# Shaping a minibinder against the anthranilate 1,2-dioxygenase small subunit

The target, the small subunit of anthranilate 1,2-dioxygenase from Pseudomonadota: MKPTPSPFPPELTREIATLYEDYAAVVDSCNLEEWPGYFTDDCLYRVIPRENYDAGLSHATIYCEGIGMVRDRAAATRDCTVYEPRYLRHFLSGVRISKIESEVIHATGSFLVIESVSDMQPYVLLVGQYVDRIVAGPDGMKFKERSCVYDNYRIFNSLVFPV

The starting binder, 70 residues long: GNEIKKVKVIETEKGGYLIMILFEDDDDDDDVEILLIEIYIFPDGDAIITITYRDKDGRIRTITIRIEAN

The site on the target includes a helical face (M69, R71, D72, R73, A76), a loop and strand running from S58 to E65, and a loop spanning Y153 to V160. The binder meets it mainly through five strands. All structures and binding effects here come from computation, and none from experiment. Each mutant is built on the best design so far and compared with it.

## The central strands and a binder loop

What happens with L36H, in the binder's third strand?

Result: computed binding goes up, and H36 is carried forward. Histidine rests against target V160 just as leucine did, so the contacts leave the gain unexplained.

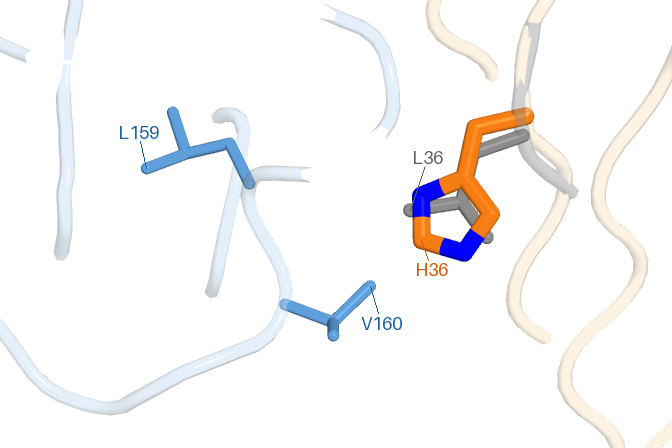
L36H beside target L159 and V160, with the old side chain gray, the new one orange and target residues blue. Only one of the repeated predictions is pictured each time, with dashes for its possible hydrogen bonds; the discussion ignores those that don't recur across predictions.

How does Y40W, further along that strand, fare?

Result: the swap is expected to hurt. Both rings lie against target M69 and D72, but tyrosine's hydrogen bond to D72 disappears, and binder I48 loses touch with M69. The larger ring probably fits less well and cannot replace the hydroxyl.

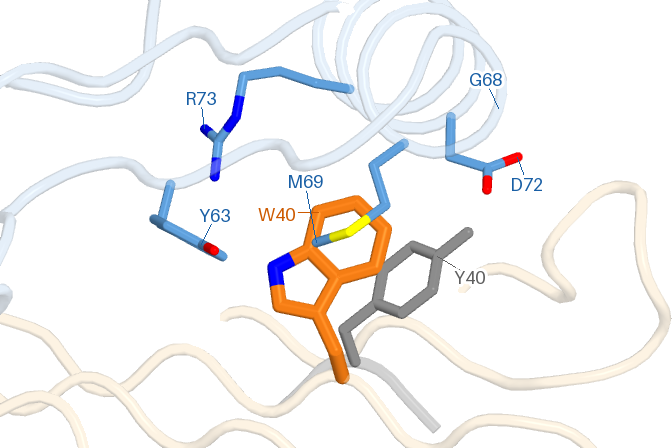
Y40W with target M69, D72 and R73.

Does D29E, in a binder loop, make a difference?

Result: computed binding holds level, and D29 stays. Neither acid makes a lasting contact with the target.

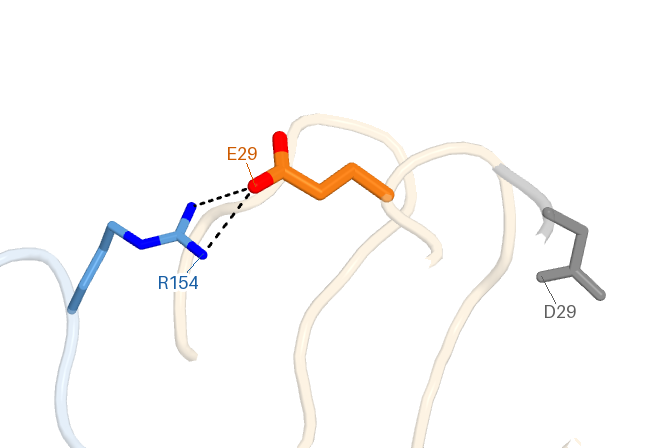
D29E and target R154, with the old binder overlaid on the new pose.

What about L18F, in the second strand?

Result: this one is expected to help, and F18 is kept. Leucine only grazes target D72, R73 and A76, whereas phenylalanine settles against them. The broad ring seems to fill spare room along the helix, even though binder F23 gives up a backbone hydrogen bond to target N157.

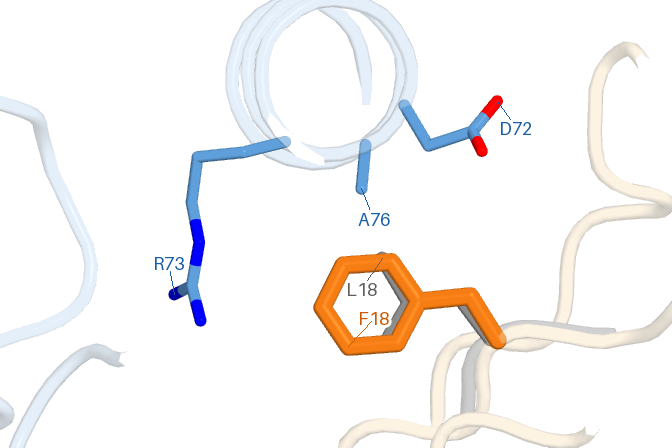
L18F with target D72, R73 and A76.

## The fifth strand and the target's H59 loop

What follows from T62N?

Result: computed binding goes down. Asparagine keeps threonine's contacts with target P49, H59, A60 and T61, but hydrogen-bonds to T61 instead of the A60 backbone. Binder T50 and T52 lose contact with target T61, and binder T64 loses its bond to A60. A polar amide may sit awkwardly in this enclosed spot.

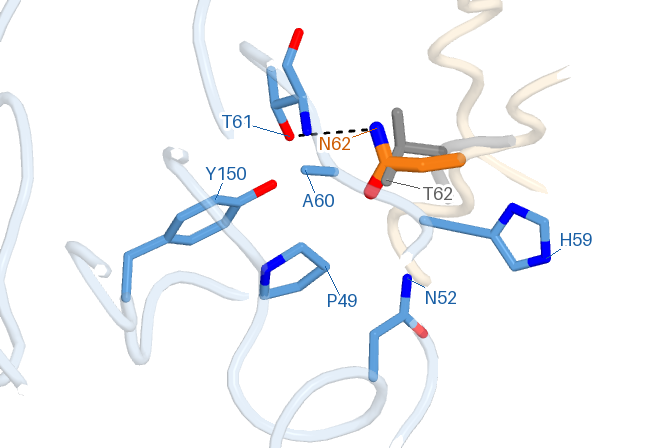
T62N among target P49, H59, A60 and T61.

And I63L, next door?

Result: the swap is expected to be neutral, so I63 remains. Leucine leans more fully on target H59, which isoleucine just brushes, but the added contact brings no evident benefit.

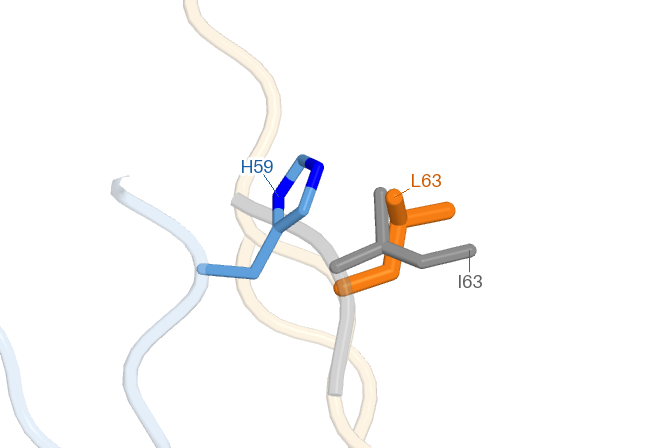
I63L beside target H59.

## Along the target helix

What does E38D do in the third strand?

Result: computed binding is about the same, and E38 stays. The shorter acid still forms the salt bridge with target R73, suggesting some tolerance for length.

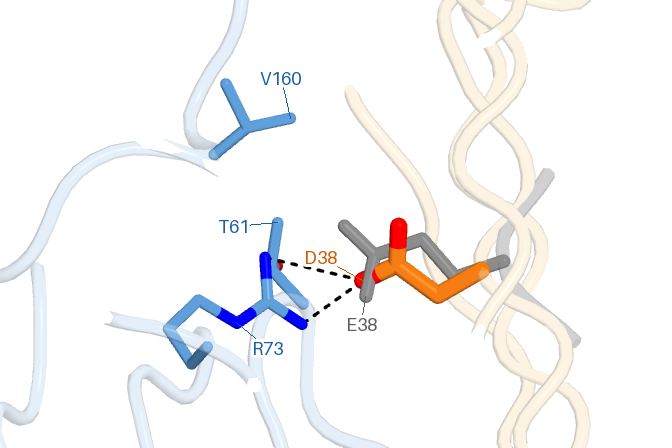
E38D with target T61, R73 and V160.

How does T12V, in the first strand, compare?

Result: it is expected to hurt. Valine touches target D72 as threonine does, but neighboring binder E13 loses both its backbone hydrogen bond to D72 and its close fit against target R71. The side chains are similar in shape, so threonine's hydroxyl may help position the adjoining loop.

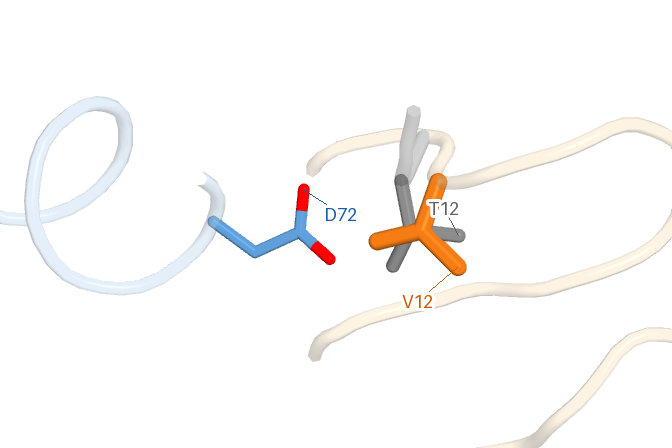
T12V beside target D72.

What comes of E38R?

Result: computed binding goes down sharply. The mutant cannot be placed reliably on the target, so its contacts are unknown. A likely cause is that a positive side chain replaces the acid that paired with positive target R73.

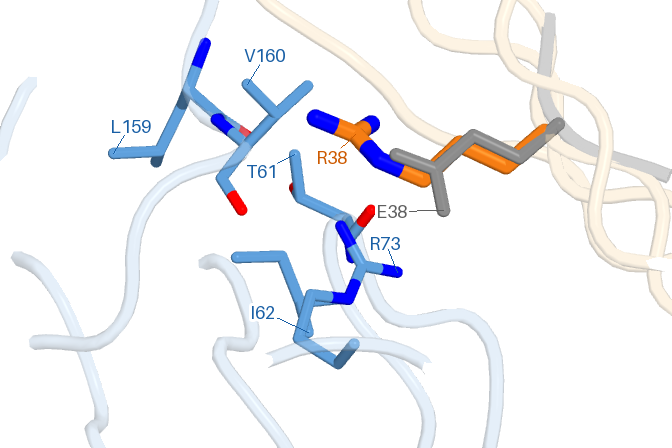
E38R near target T61, R73 and V160, with the mutant overlaid on the earlier design's pose.

What is the effect of I48V, in the fourth strand?

Result: the swap is expected to hurt. Isoleucine nestles against target Y63 and M69, while valine, one carbon smaller, holds on to neither. This hydrophobic patch appears to need the longer reach.

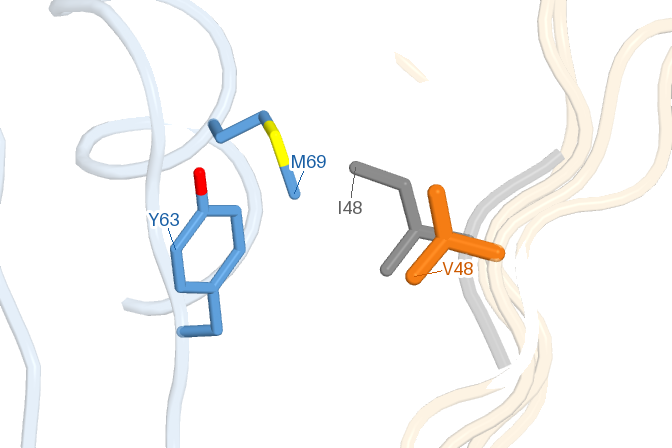
I48V with target Y63 and M69.

## The Y153 loop and the helical face

How does I60T, in the fifth strand, turn out?

Result: computed binding goes up, and T60 joins H36 and F18 in the best design so far. Threonine preserves the backbone pairing with target Y153 and the contacts with R154 and I155. It also adds a hydrogen bond to the I155 backbone, which plausibly accounts for the gain.

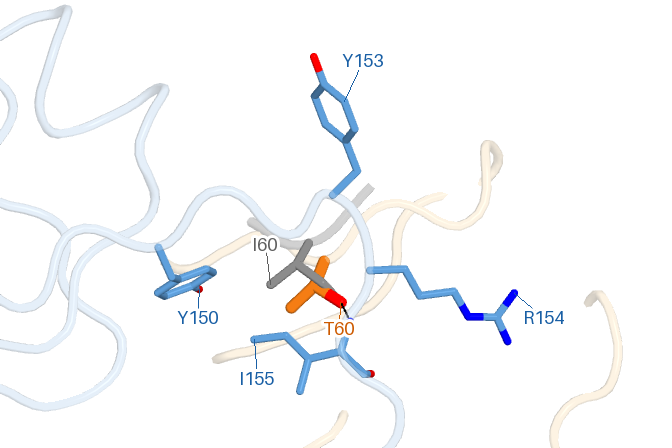
I60T with target Y153, R154 and I155.

What happens with E38R+G58Q, in the third and fifth strands?

Result: the pair is expected to hurt badly. Q58 hydrogen-bonds to target R154, which glycine scarcely reached. R38 bonds to the backbone of target T61 and L159, but puts its charge close to R73, and binder F18 loses contact with D72 and R73. Since E38R alone also caused a large predicted drop, it is the likely culprit; the effect of G58Q remains unknown.

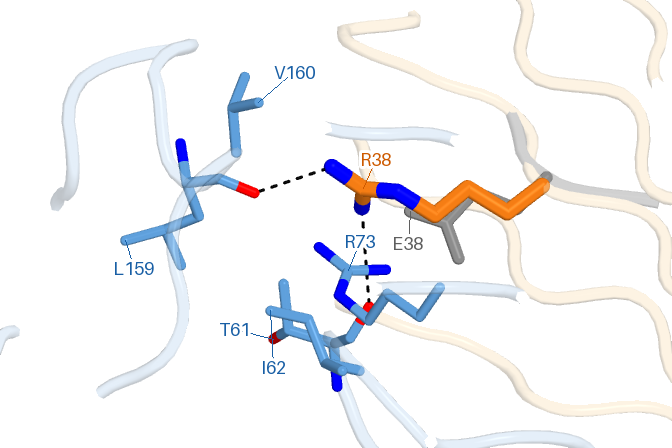
E38R with target T61, R73 and L159.

And F23L+Y40L, in the second and third strands?

Result: computed binding goes down. Binder position 23 has no persistent target contact before or after. L40 still meets target M69 but loses D72, hydrogen bond included, and binder I48 again parts from M69. That echoes Y40W, although the two swaps cannot be separated here.

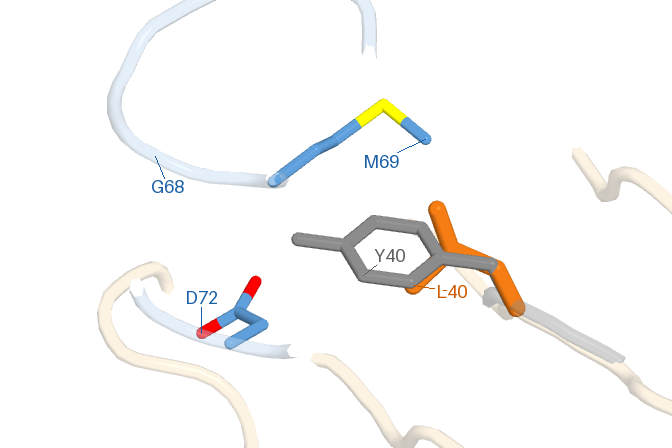
Y40L with target G68, M69 and D72.

## Around target T61, Y63 and R73

What does T64M, in the fifth strand, bring?

Result: no real change is expected, and T64 stays. Methionine keeps the backbone hydrogen bond to target H59 and spreads over S58, H59 and Y63, but gives up threonine's bond to the A60 backbone. The gains and losses may cancel.

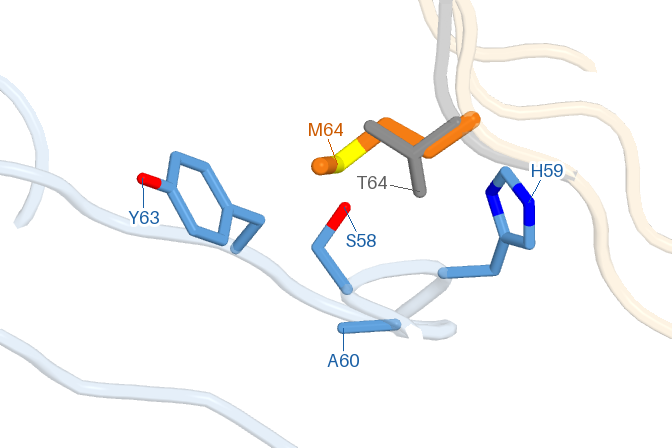
T64M with target S58, H59, A60 and Y63.

How does the binder respond to E38L?

Result: computed binding goes down. Leucine cannot form the salt bridge and only skims target T61 and R73. Binder M20 and H36 also slip away from target V160. With aspartate tolerated, leucine unfavorable and arginine much more so, negative charge looks like the key property here.

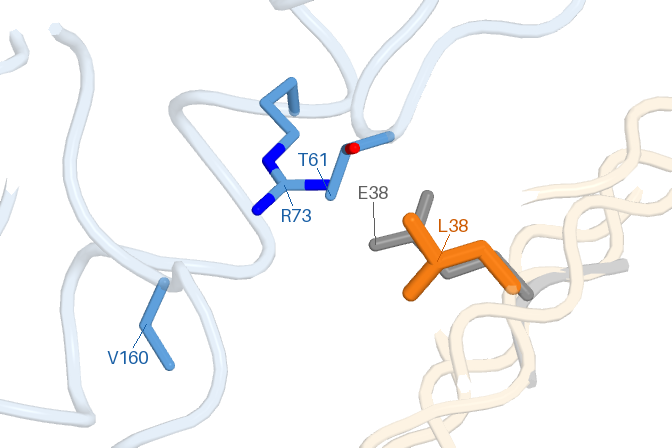
E38L with target T61, R73 and V160.

What about I48L?

Result: computed binding hardly moves, so I48 is retained. Leucine loses target M69 but keeps Y63. Valine lost both, which suggests that reaching Y63 is the more important job.

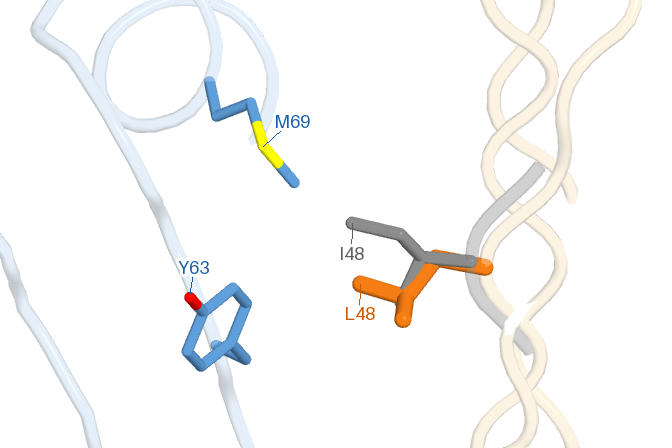
I48L with target Y63 and M69.

What does E38R do by itself, now that the binder carries T60?

Result: it is again expected to hurt severely. Arginine presses against target R73, positive beside positive, where glutamate made a salt bridge. Binder F18 loses target D72, and binder M20 and H36 lose V160. A new hydrogen bond to the target's L159 backbone apparently cannot offset the repulsion.

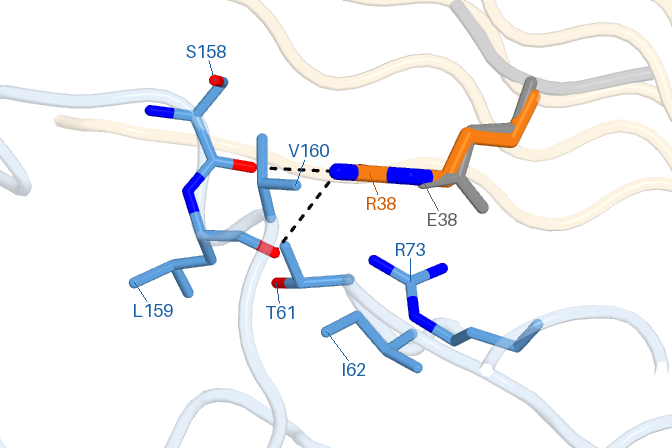
E38R with target T61, R73, L159 and V160.

## The pocket by target P49 and its surroundings

How does R59F+T62Q, both in the fifth strand, fare?

Result: computed binding goes down. F59 still lies against target Y153 but forfeits arginine's salt bridge with target E51. Q62 stays among target P49, H59, A60 and T61, exchanging the A60 backbone bond for hydrogen bonds to T61 and Y150. Either swap could be responsible, though the outcome resembles that of the other amide, T62N.

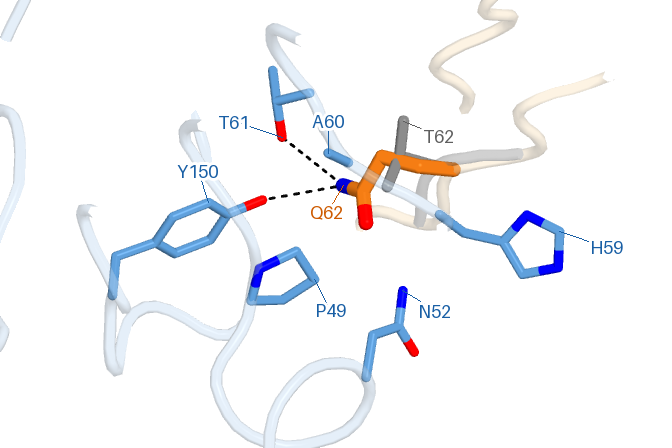
T62Q among target P49, H59, A60, T61 and Y150.

What follows from L22W+T62V, in the second and fifth strands?

Result: the pair is expected to help, and both swaps are kept. W22 rests firmly on target V160, where leucine made only glancing contact with S158 and V160. V62 keeps threonine's contacts with target P49, H59, A60 and T61 without the hydrogen bond to A60. A compact, branched shape may matter more than a hydroxyl here, but neither swap can be credited alone.

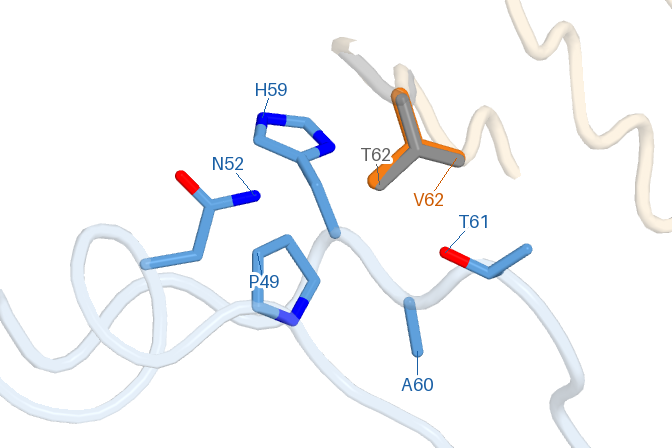
T62V among target P49, H59, A60 and T61.

## The whole interface

The best design overall carries L18F+L22W+L36H+I60T+T62V. Its computed binding is far above that of the starting binder, and its interface is predicted with confidence.

Its sequence is: GNEIKKVKVIETEKGGYFIMIWFEDDDDDDDVEILHIEIYIFPDGDAIITITYRDKDGRTRVITIRIEAN

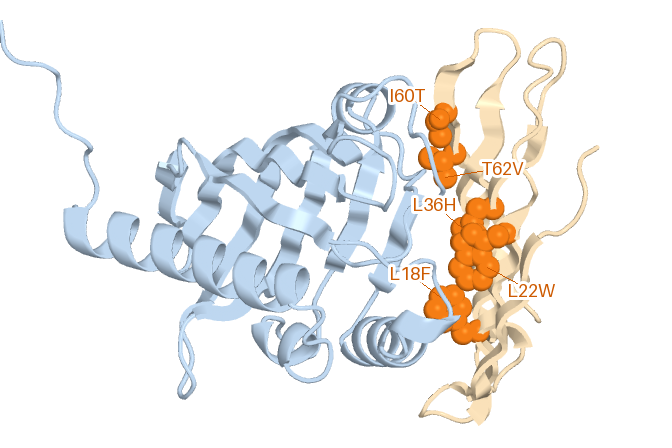
The final complex, with the target pale blue, the binder pale orange and side chains that differ from the start as orange spheres.

## What this target wants

Along the target helix, the predictions favor an acid at binder position 38 to pair with R73, and phenylalanine at 18 to cover D72, R73 and A76. They prefer tyrosine at 40, which touches target M69 and hydrogen-bonds to D72, and threonine over valine at 12. Binder position 48 needs a hydrophobic side chain long enough to reach target Y63, such as isoleucine or leucine.

Along the target loops, they favor threonine at binder position 60, bonding to the I155 backbone, and a small branched residue at 62. Valine there is supported only together with tryptophan at 22, which covers target V160. Histidine is preferred to leucine at binder position 36, for unclear reasons. The swaps tried at 29, 63 and 64 make little predicted difference.

Above all, the predictions argue against a positive charge facing target R73. They also disfavor leucine at binder position 38, tryptophan at 40, valine at 48 and asparagine at 62, with weaker evidence, from paired swaps, against leucine at 40 and glutamine at 62.